Researcher: The residue that catches my eye at this site is a phenylalanine on a strand near the target's C-terminus, just ahead of a pair of prolines. The target is the molybdopterin synthase sulfur carrier subunit from an Acidobacteriota bacterium, and the binder is a helical minibinder of 80 residues.

Target sequence: MVTVRLFASLREAAGQADIELAWDSVASSRELFEELTRRFPALERFRPVTLVAVNEVCGNWQTPVSPGDRVAFFPPVSGGRV

Starting binder: PSLAERIFEKYHRRFKRAVRRLLERGEADRDSLLRAAVQEFHRMGQELEREGIPEEIAAAVKAEAARKFRAIREETLRNQ

Modelled complex:
Amino acid sequence: MVTVRLFASLREAAGQADIELAWDSVASSRELFEELTRRFPALERFRPVTLVAVNEVCGNWQTPVSPGDRVAFFPPVSGGRV
Amino acid sequence: PSLAERIFEKYHRRFKRAVRRLLERGEADRDSLLRAAVQEFHRMGQELEREGIPEEIAAAVKAEAARKFRAIREETLRNQ
């Protein structure tokens, strides 16, 4: 199992903040997001701009994800201003 | 200092400032700190690319920043 946390507009698009996925092999963060998009198609439009952290370490689309990992996805547009 | 080091130091300072701001507002929780780190980490990565920093050097700078940003976040949480 992998635990996913979605932030801001990603959370709104999926309709929930926390998602558990069955994940039984090591794969890239990109592959994880693609699987997430199959379950929540509204996330697809965010794919080109989504930021990632794995186990609270800043990462990217190539960062590996293993069973038991906690993955956070963020959009580049935050609630912050200016 | 090299251009890559200057870029690292710029975003290191920006992140510390973001943390200070979160602390002053009473908003320095785990999620807010992680979000701030990921945002500054991403912006640093964009600047490294824009300035043409070679991939191997940029990768080393990113690895160091990820470690430093995590250390700052953990220390901040420990002190609350």

How do they meet?

Modeller: Every structure and binding outcome here is a computed prediction, with no experimental measurement behind it. Your phenylalanine is the target's F74, which shares a strand surface with F7, L51 and A53, beside a loop running from N55 to G59. The binder lays its second helix across this surface, and its third helix reaches the loop. Each mutant is compared with the incumbent, the best design so far.

Researcher: Binder L34, on the second helix, rests against the target's A53, E56 and F74. Would L34R be a gain or a loss for binding?

Modeller: A large predicted loss. The mutant has no reliable docking arrangement, so there are no new contacts to read. Arginine probably brings too much length and charge to the nonpolar surface of A53 and F74, even with acidic E56 nearby.

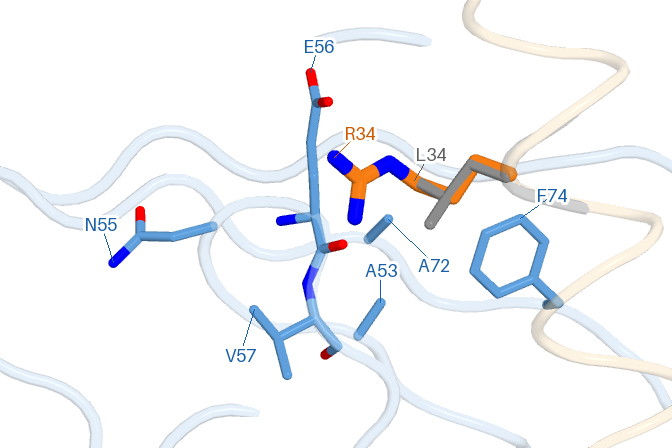
L34R laid onto the earlier design's pose near target A53, E56 and F74, with the old side chain gray, the new one orange and target residues blue. Here and below, any dashes link polar atoms that lie close in one sampled model; the text counts only contacts that most of the models share.

Researcher: Binder R30, a turn earlier, lies against the target's E56 and forms a salt bridge with it. Were the binder to carry R30L, how would it fare?

Modeller: Likely worse than the incumbent, and its placement on the target becomes uncertain. Leucine cannot pair with a carboxylate, which suggests that the salt bridge helps hold this end of the helix.

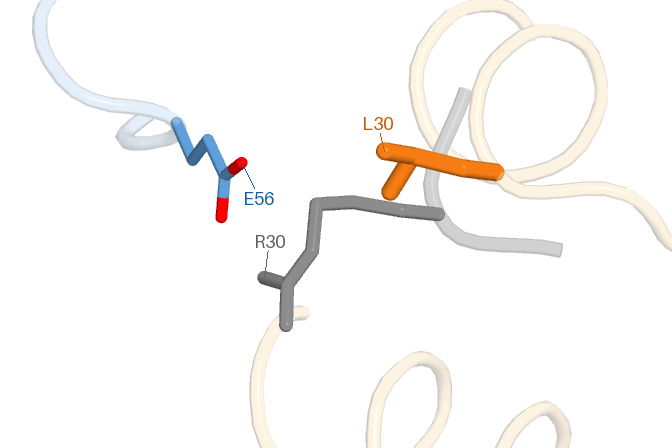
R30L beside target E56.

Researcher: Binder Q39, also on the second helix, has no consistent contact with the target. What happens to affinity with Q39A?

Modeller: Predicted affinity holds steady. The alanine only grazes target L51, and the glutamine apparently has little to lose in this design. The starting sequence remains the incumbent.

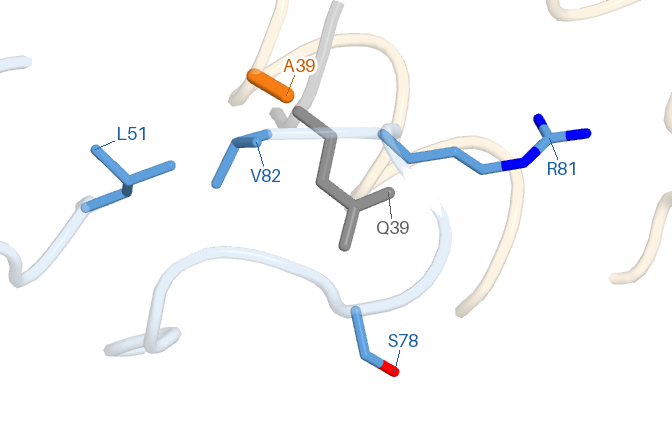
Q39A with target L51, S78, R81 and V82.

Researcher: Take binder L34 again, against target A53, E56 and F74. What is the expected outcome of L34F?

Modeller: Binding is likely much impaired, and the complex cannot be modelled with confidence. Phenylalanine keeps the position hydrophobic, so that property alone is not enough. A broad, rigid ring presumably fits poorly where the branched leucine sits.

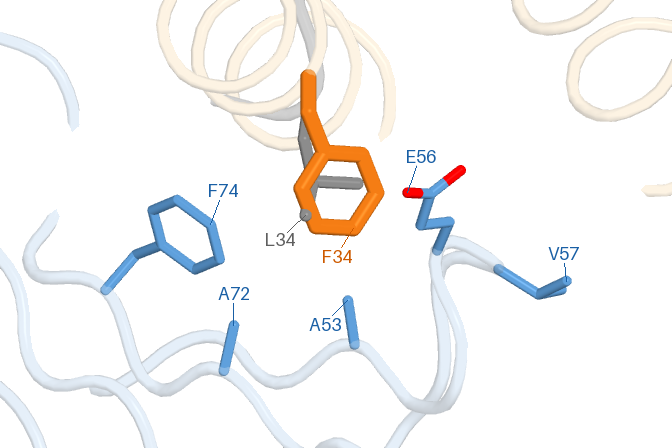
L34F among target A53, E56, V57, A72 and F74.

Researcher: Binder V38, one turn along from L34, touches the target's L51 and F74. Is V38W bad news for binding?

Modeller: Yes, predicted binding suffers badly, and no dependable pose emerges. Tryptophan is far larger than valine, and I infer that it keeps the helix from settling onto the strands.

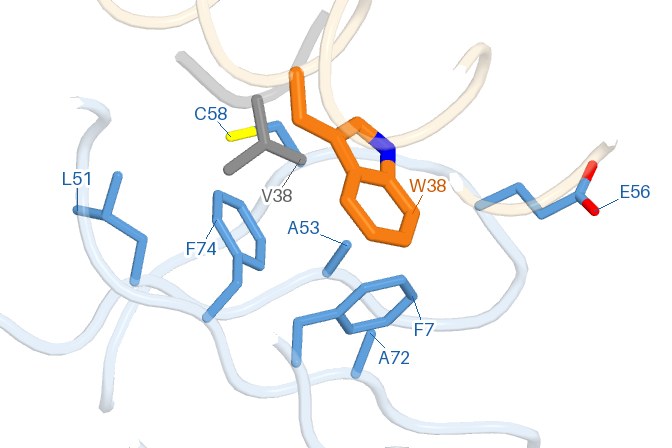
V38W with target residues including L51, A53, C58 and F74.

Researcher: Binder D31, on the second helix, forms a salt bridge with target R5 and leans on F7. Any binding benefit from D31A?

Modeller: No benefit and no harm is predicted, so D31 stays. Alanine keeps the contact with F7 and gives up the salt bridge. That charge pair seems dispensable, perhaps because water competes well for both partners.

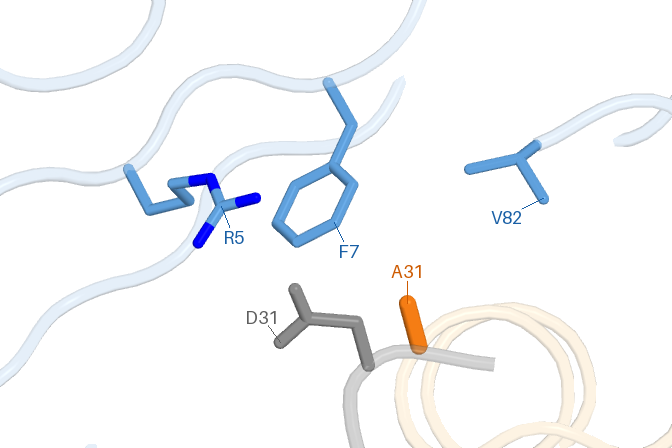
D31A near target R5, F7 and V82.

Researcher: Would L34Q be a gain or a loss? It replaces that same binder leucine on target A53, E56 and F74.

Modeller: A large loss in the prediction, again without a trustworthy pose. Glutamine is uncharged and close to leucine in size, but its amide is costly to bury without hydrogen-bond partners. Taken with arginine and phenylalanine, it suggests that this position needs both leucine's shape and its nonpolar character.

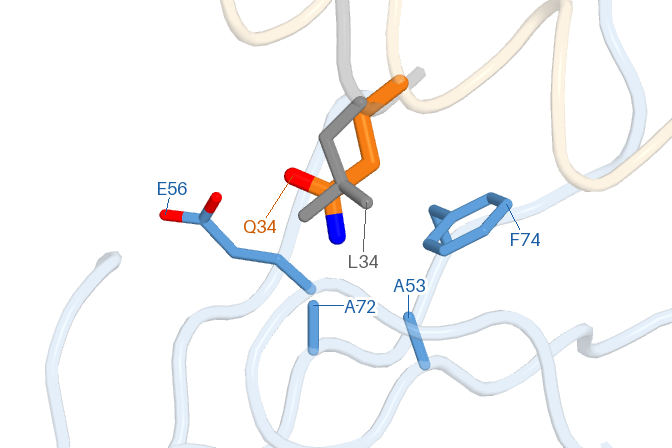
L34Q with target A53, E56, A72 and F74.

Researcher: Binder R35, next along the helix, lies against target F74. Were the binder to carry R35Y, how would it compare with the incumbent?

Modeller: Likely better, and this mutant becomes the incumbent. Tyrosine keeps the F74 contact, extends over target P75 and V77, and hydrogen-bonds to the backbone of P75. Rings pair well with prolines and other rings, so the wider contact may account for the gain, as may simply removing the arginine.

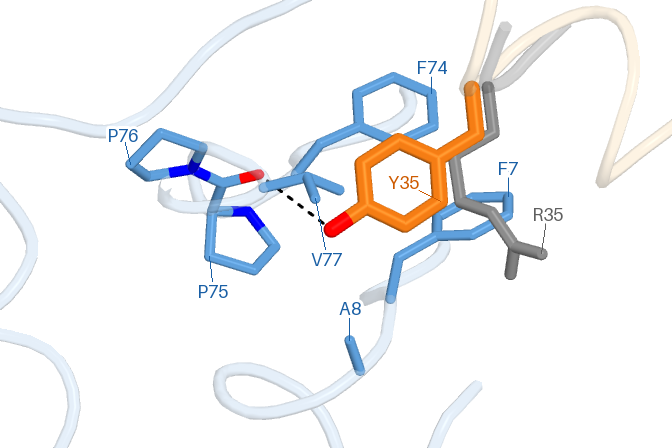
R35Y with target residues including F74, P75, P76 and V77.

Researcher: The binder's own E74, on the third helix, sits close to the like-charged E56 of the target. What happens to affinity with E74Q?

Modeller: It is expected to hold steady. The glutamine removes the charge and makes no lasting contact with the target. Any repulsion is probably weak to begin with, and the incumbent keeps its glutamate.

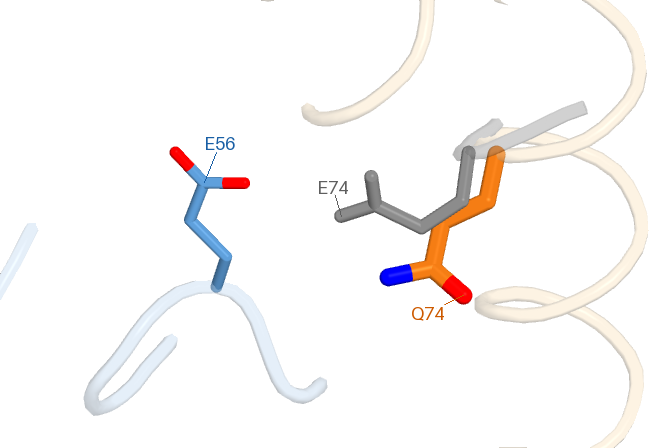
Binder substitution E74Q near target E56.

Researcher: Binder F41, further along the second helix, covers the target's C58 and G59. Give me the expected outcome of F41I.

Modeller: Likely much impaired relative to the incumbent. Isoleucine still touches C58 but no longer reaches G59. Glycine leaves the backbone exposed, a surface that a flat ring can cover and a shorter, branched side chain presumably cannot.

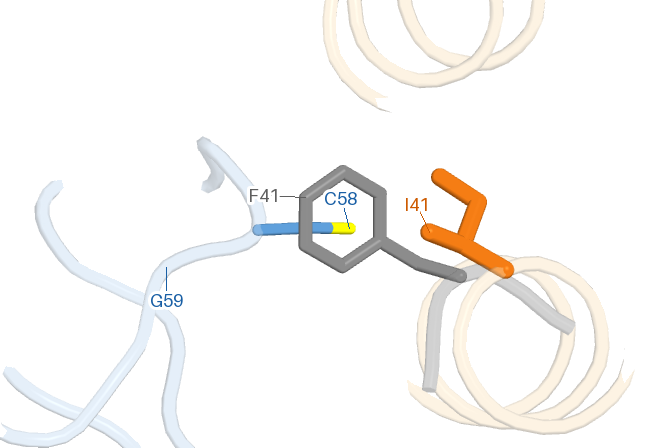
F41I beside target C58 and G59.

Researcher: Binder R70, on the third helix, rests on target V57. Is R70K bad news?

Modeller: No, it is good news: predicted binding rises, and the substitution joins R35Y in the incumbent. The lysine only brushes target N55, E56 and V57, so the contacts do not explain the improvement.

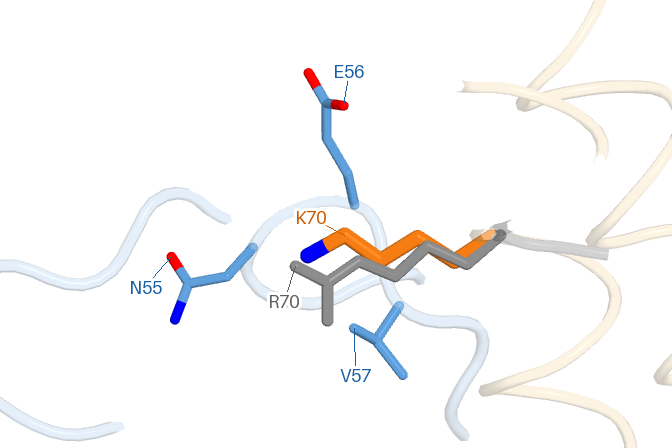
R70K near target N55, E56 and V57.

Researcher: Binder F41 lies over target C58 and G59, and binder R73, on the third helix, hydrogen-bonds to the backbone of target E56. Any benefit from F41Y+R73Q?

Modeller: Yes, a predicted benefit, and both substitutions enter the incumbent. Y41 keeps a ring over C58 and G59, while Q73 makes only glancing contact with E56. Binder K70 now settles against E56 and V57 and forms a salt bridge with E56. Removing a neighbouring positive charge may let the lysine move in, but the substitutions arrive together, so neither can take the credit alone.

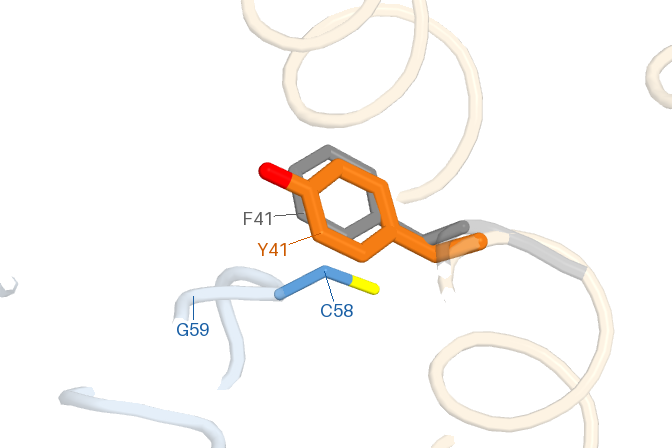
F41Y with target C58 and G59.

Researcher: Binder A66, a turn before K70, just skims the target's V57 and C58. Would A66L be a gain or a loss?

Modeller: A large predicted loss. Leucine does press against V57 and C58, but K70 loses its packing and its salt bridge with target E56. The extra bulk may push the third helix away from the loop, trading a useful interaction for a less useful one.

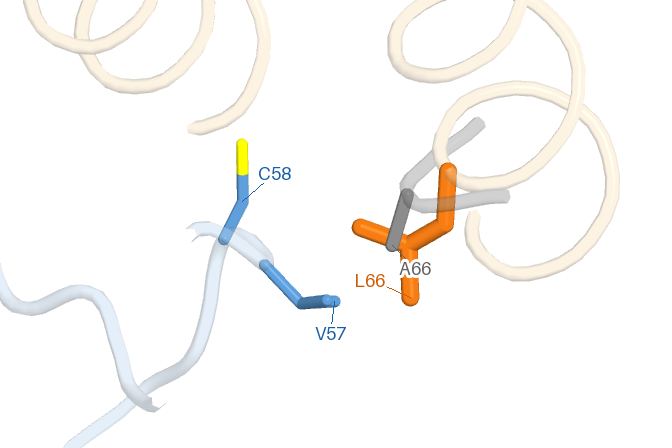
A66L beside target V57 and C58.

Researcher: In the incumbent, binder V38 contacts target L51, C58 and F74. How would the binder fare with V38T?

Modeller: Likely worse. Threonine retains L51 and F74 but loses C58. It has nearly the shape of valine, so the probable cost is a hydroxyl in nonpolar surroundings. Together with the tryptophan mutant, this points to a position that needs to be compact and hydrophobic.

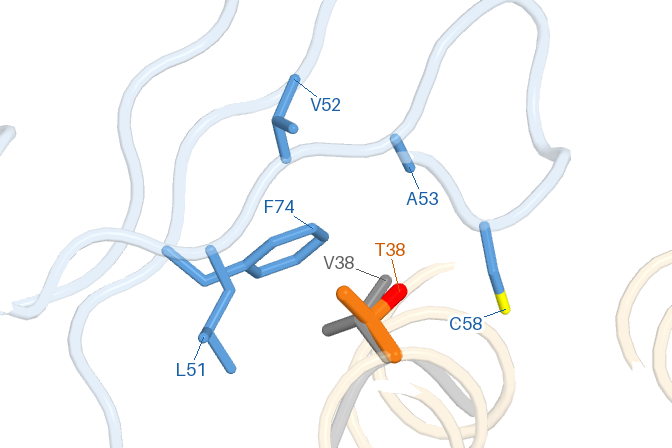
V38T among target L51, V52, A53, C58 and F74.

Researcher: Binder D31 still pairs with target R5 and touches F7, and binder Q39 now lightly brushes target L51 and V77. What happens to affinity with D31L+Q39L?

Modeller: Modelled affinity stays level, and the incumbent is unchanged. L31 lies against target F7 and V82 without the salt bridge, and L39 grazes L51 and P76. Elsewhere, binder Y41 gains a hydrogen bond to target N60, while K70 stops packing against E56. These shifts may cancel out, though the result also fits the tolerance both positions show for alanine.

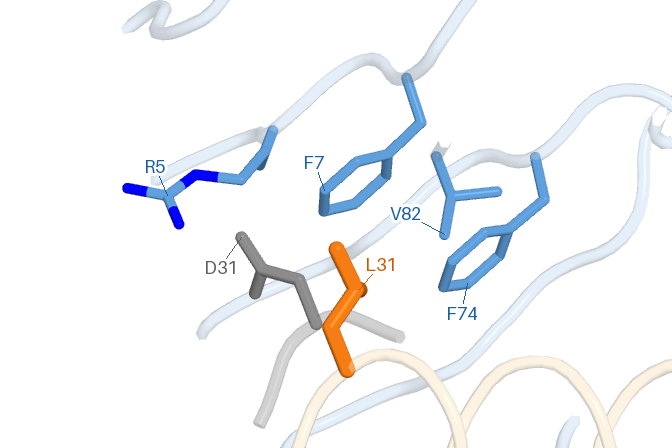
D31L with target R5, F7, F74 and V82.

Researcher: Binder Y35 now contacts target F74, V77 and R81 and hydrogen-bonds to the backbone of P75. What is the expected outcome of Y35E?

Modeller: Likely comparable to the incumbent, which keeps its tyrosine. Glutamate holds on to F74 alone, but binder Q39 now lies against target P76 and hydrogen-bonds to the backbone of P75 and V77. The glutamine may make up for the lost contacts, so a ring at position 35 does not appear essential.

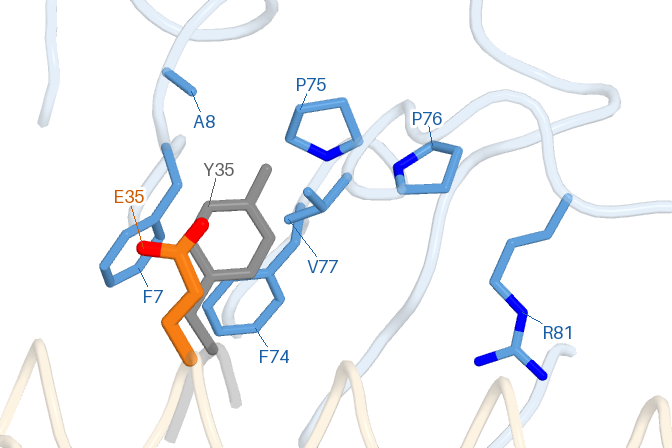
Y35E with target residues including F74, P75, P76, V77 and R81.

Researcher: Which design comes out best overall?

Modeller: The one carrying R35Y+F41Y+R70K+R73Q. It is predicted to bind far better than the starting design, and its interface is modelled with confidence.

Final binder: PSLAERIFEKYHRRFKRAVRRLLERGEADRDSLLYAAVQEYHRMGQELEREGIPEEIAAAVKAEAARKFKAIQEETLRNQ

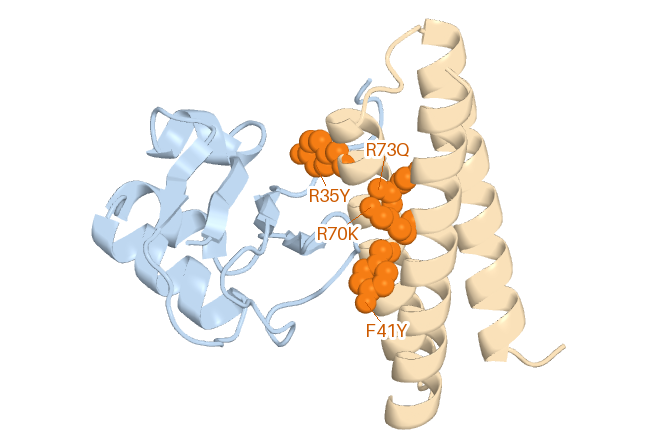
The whole final complex, with the target pale blue, the binder pale orange and the side chains that differ from the start as orange spheres.

Researcher: So what does this target want from a binder?

Modeller: The predictions favor a closely fitted nonpolar core on the second helix: leucine at binder position 34 against target A53 and F74, valine at 38 against L51, C58 and F74, and an aromatic ring at 41 over C58 and G59. They also favor positive charges at target E56, supplied by binder R30 and K70, with K70 forming its salt bridge in the design that carries Y41 and Q73. At binder position 35, tyrosine is preferred to arginine along the target's F74 to V77 stretch, though glutamate does about as well in the final design.

Binder H42 touches target L51, and binder R43 hydrogen-bonds to the backbone of target V77, but neither is tested by a substitution. Binder positions 31, 39 and 74 tolerate the changes tried. The predictions argue against bulkier or polar side chains at 34 and 38, giving up the ring at 41 or the charge at 30, and crowding the target's loop with a larger residue at 66.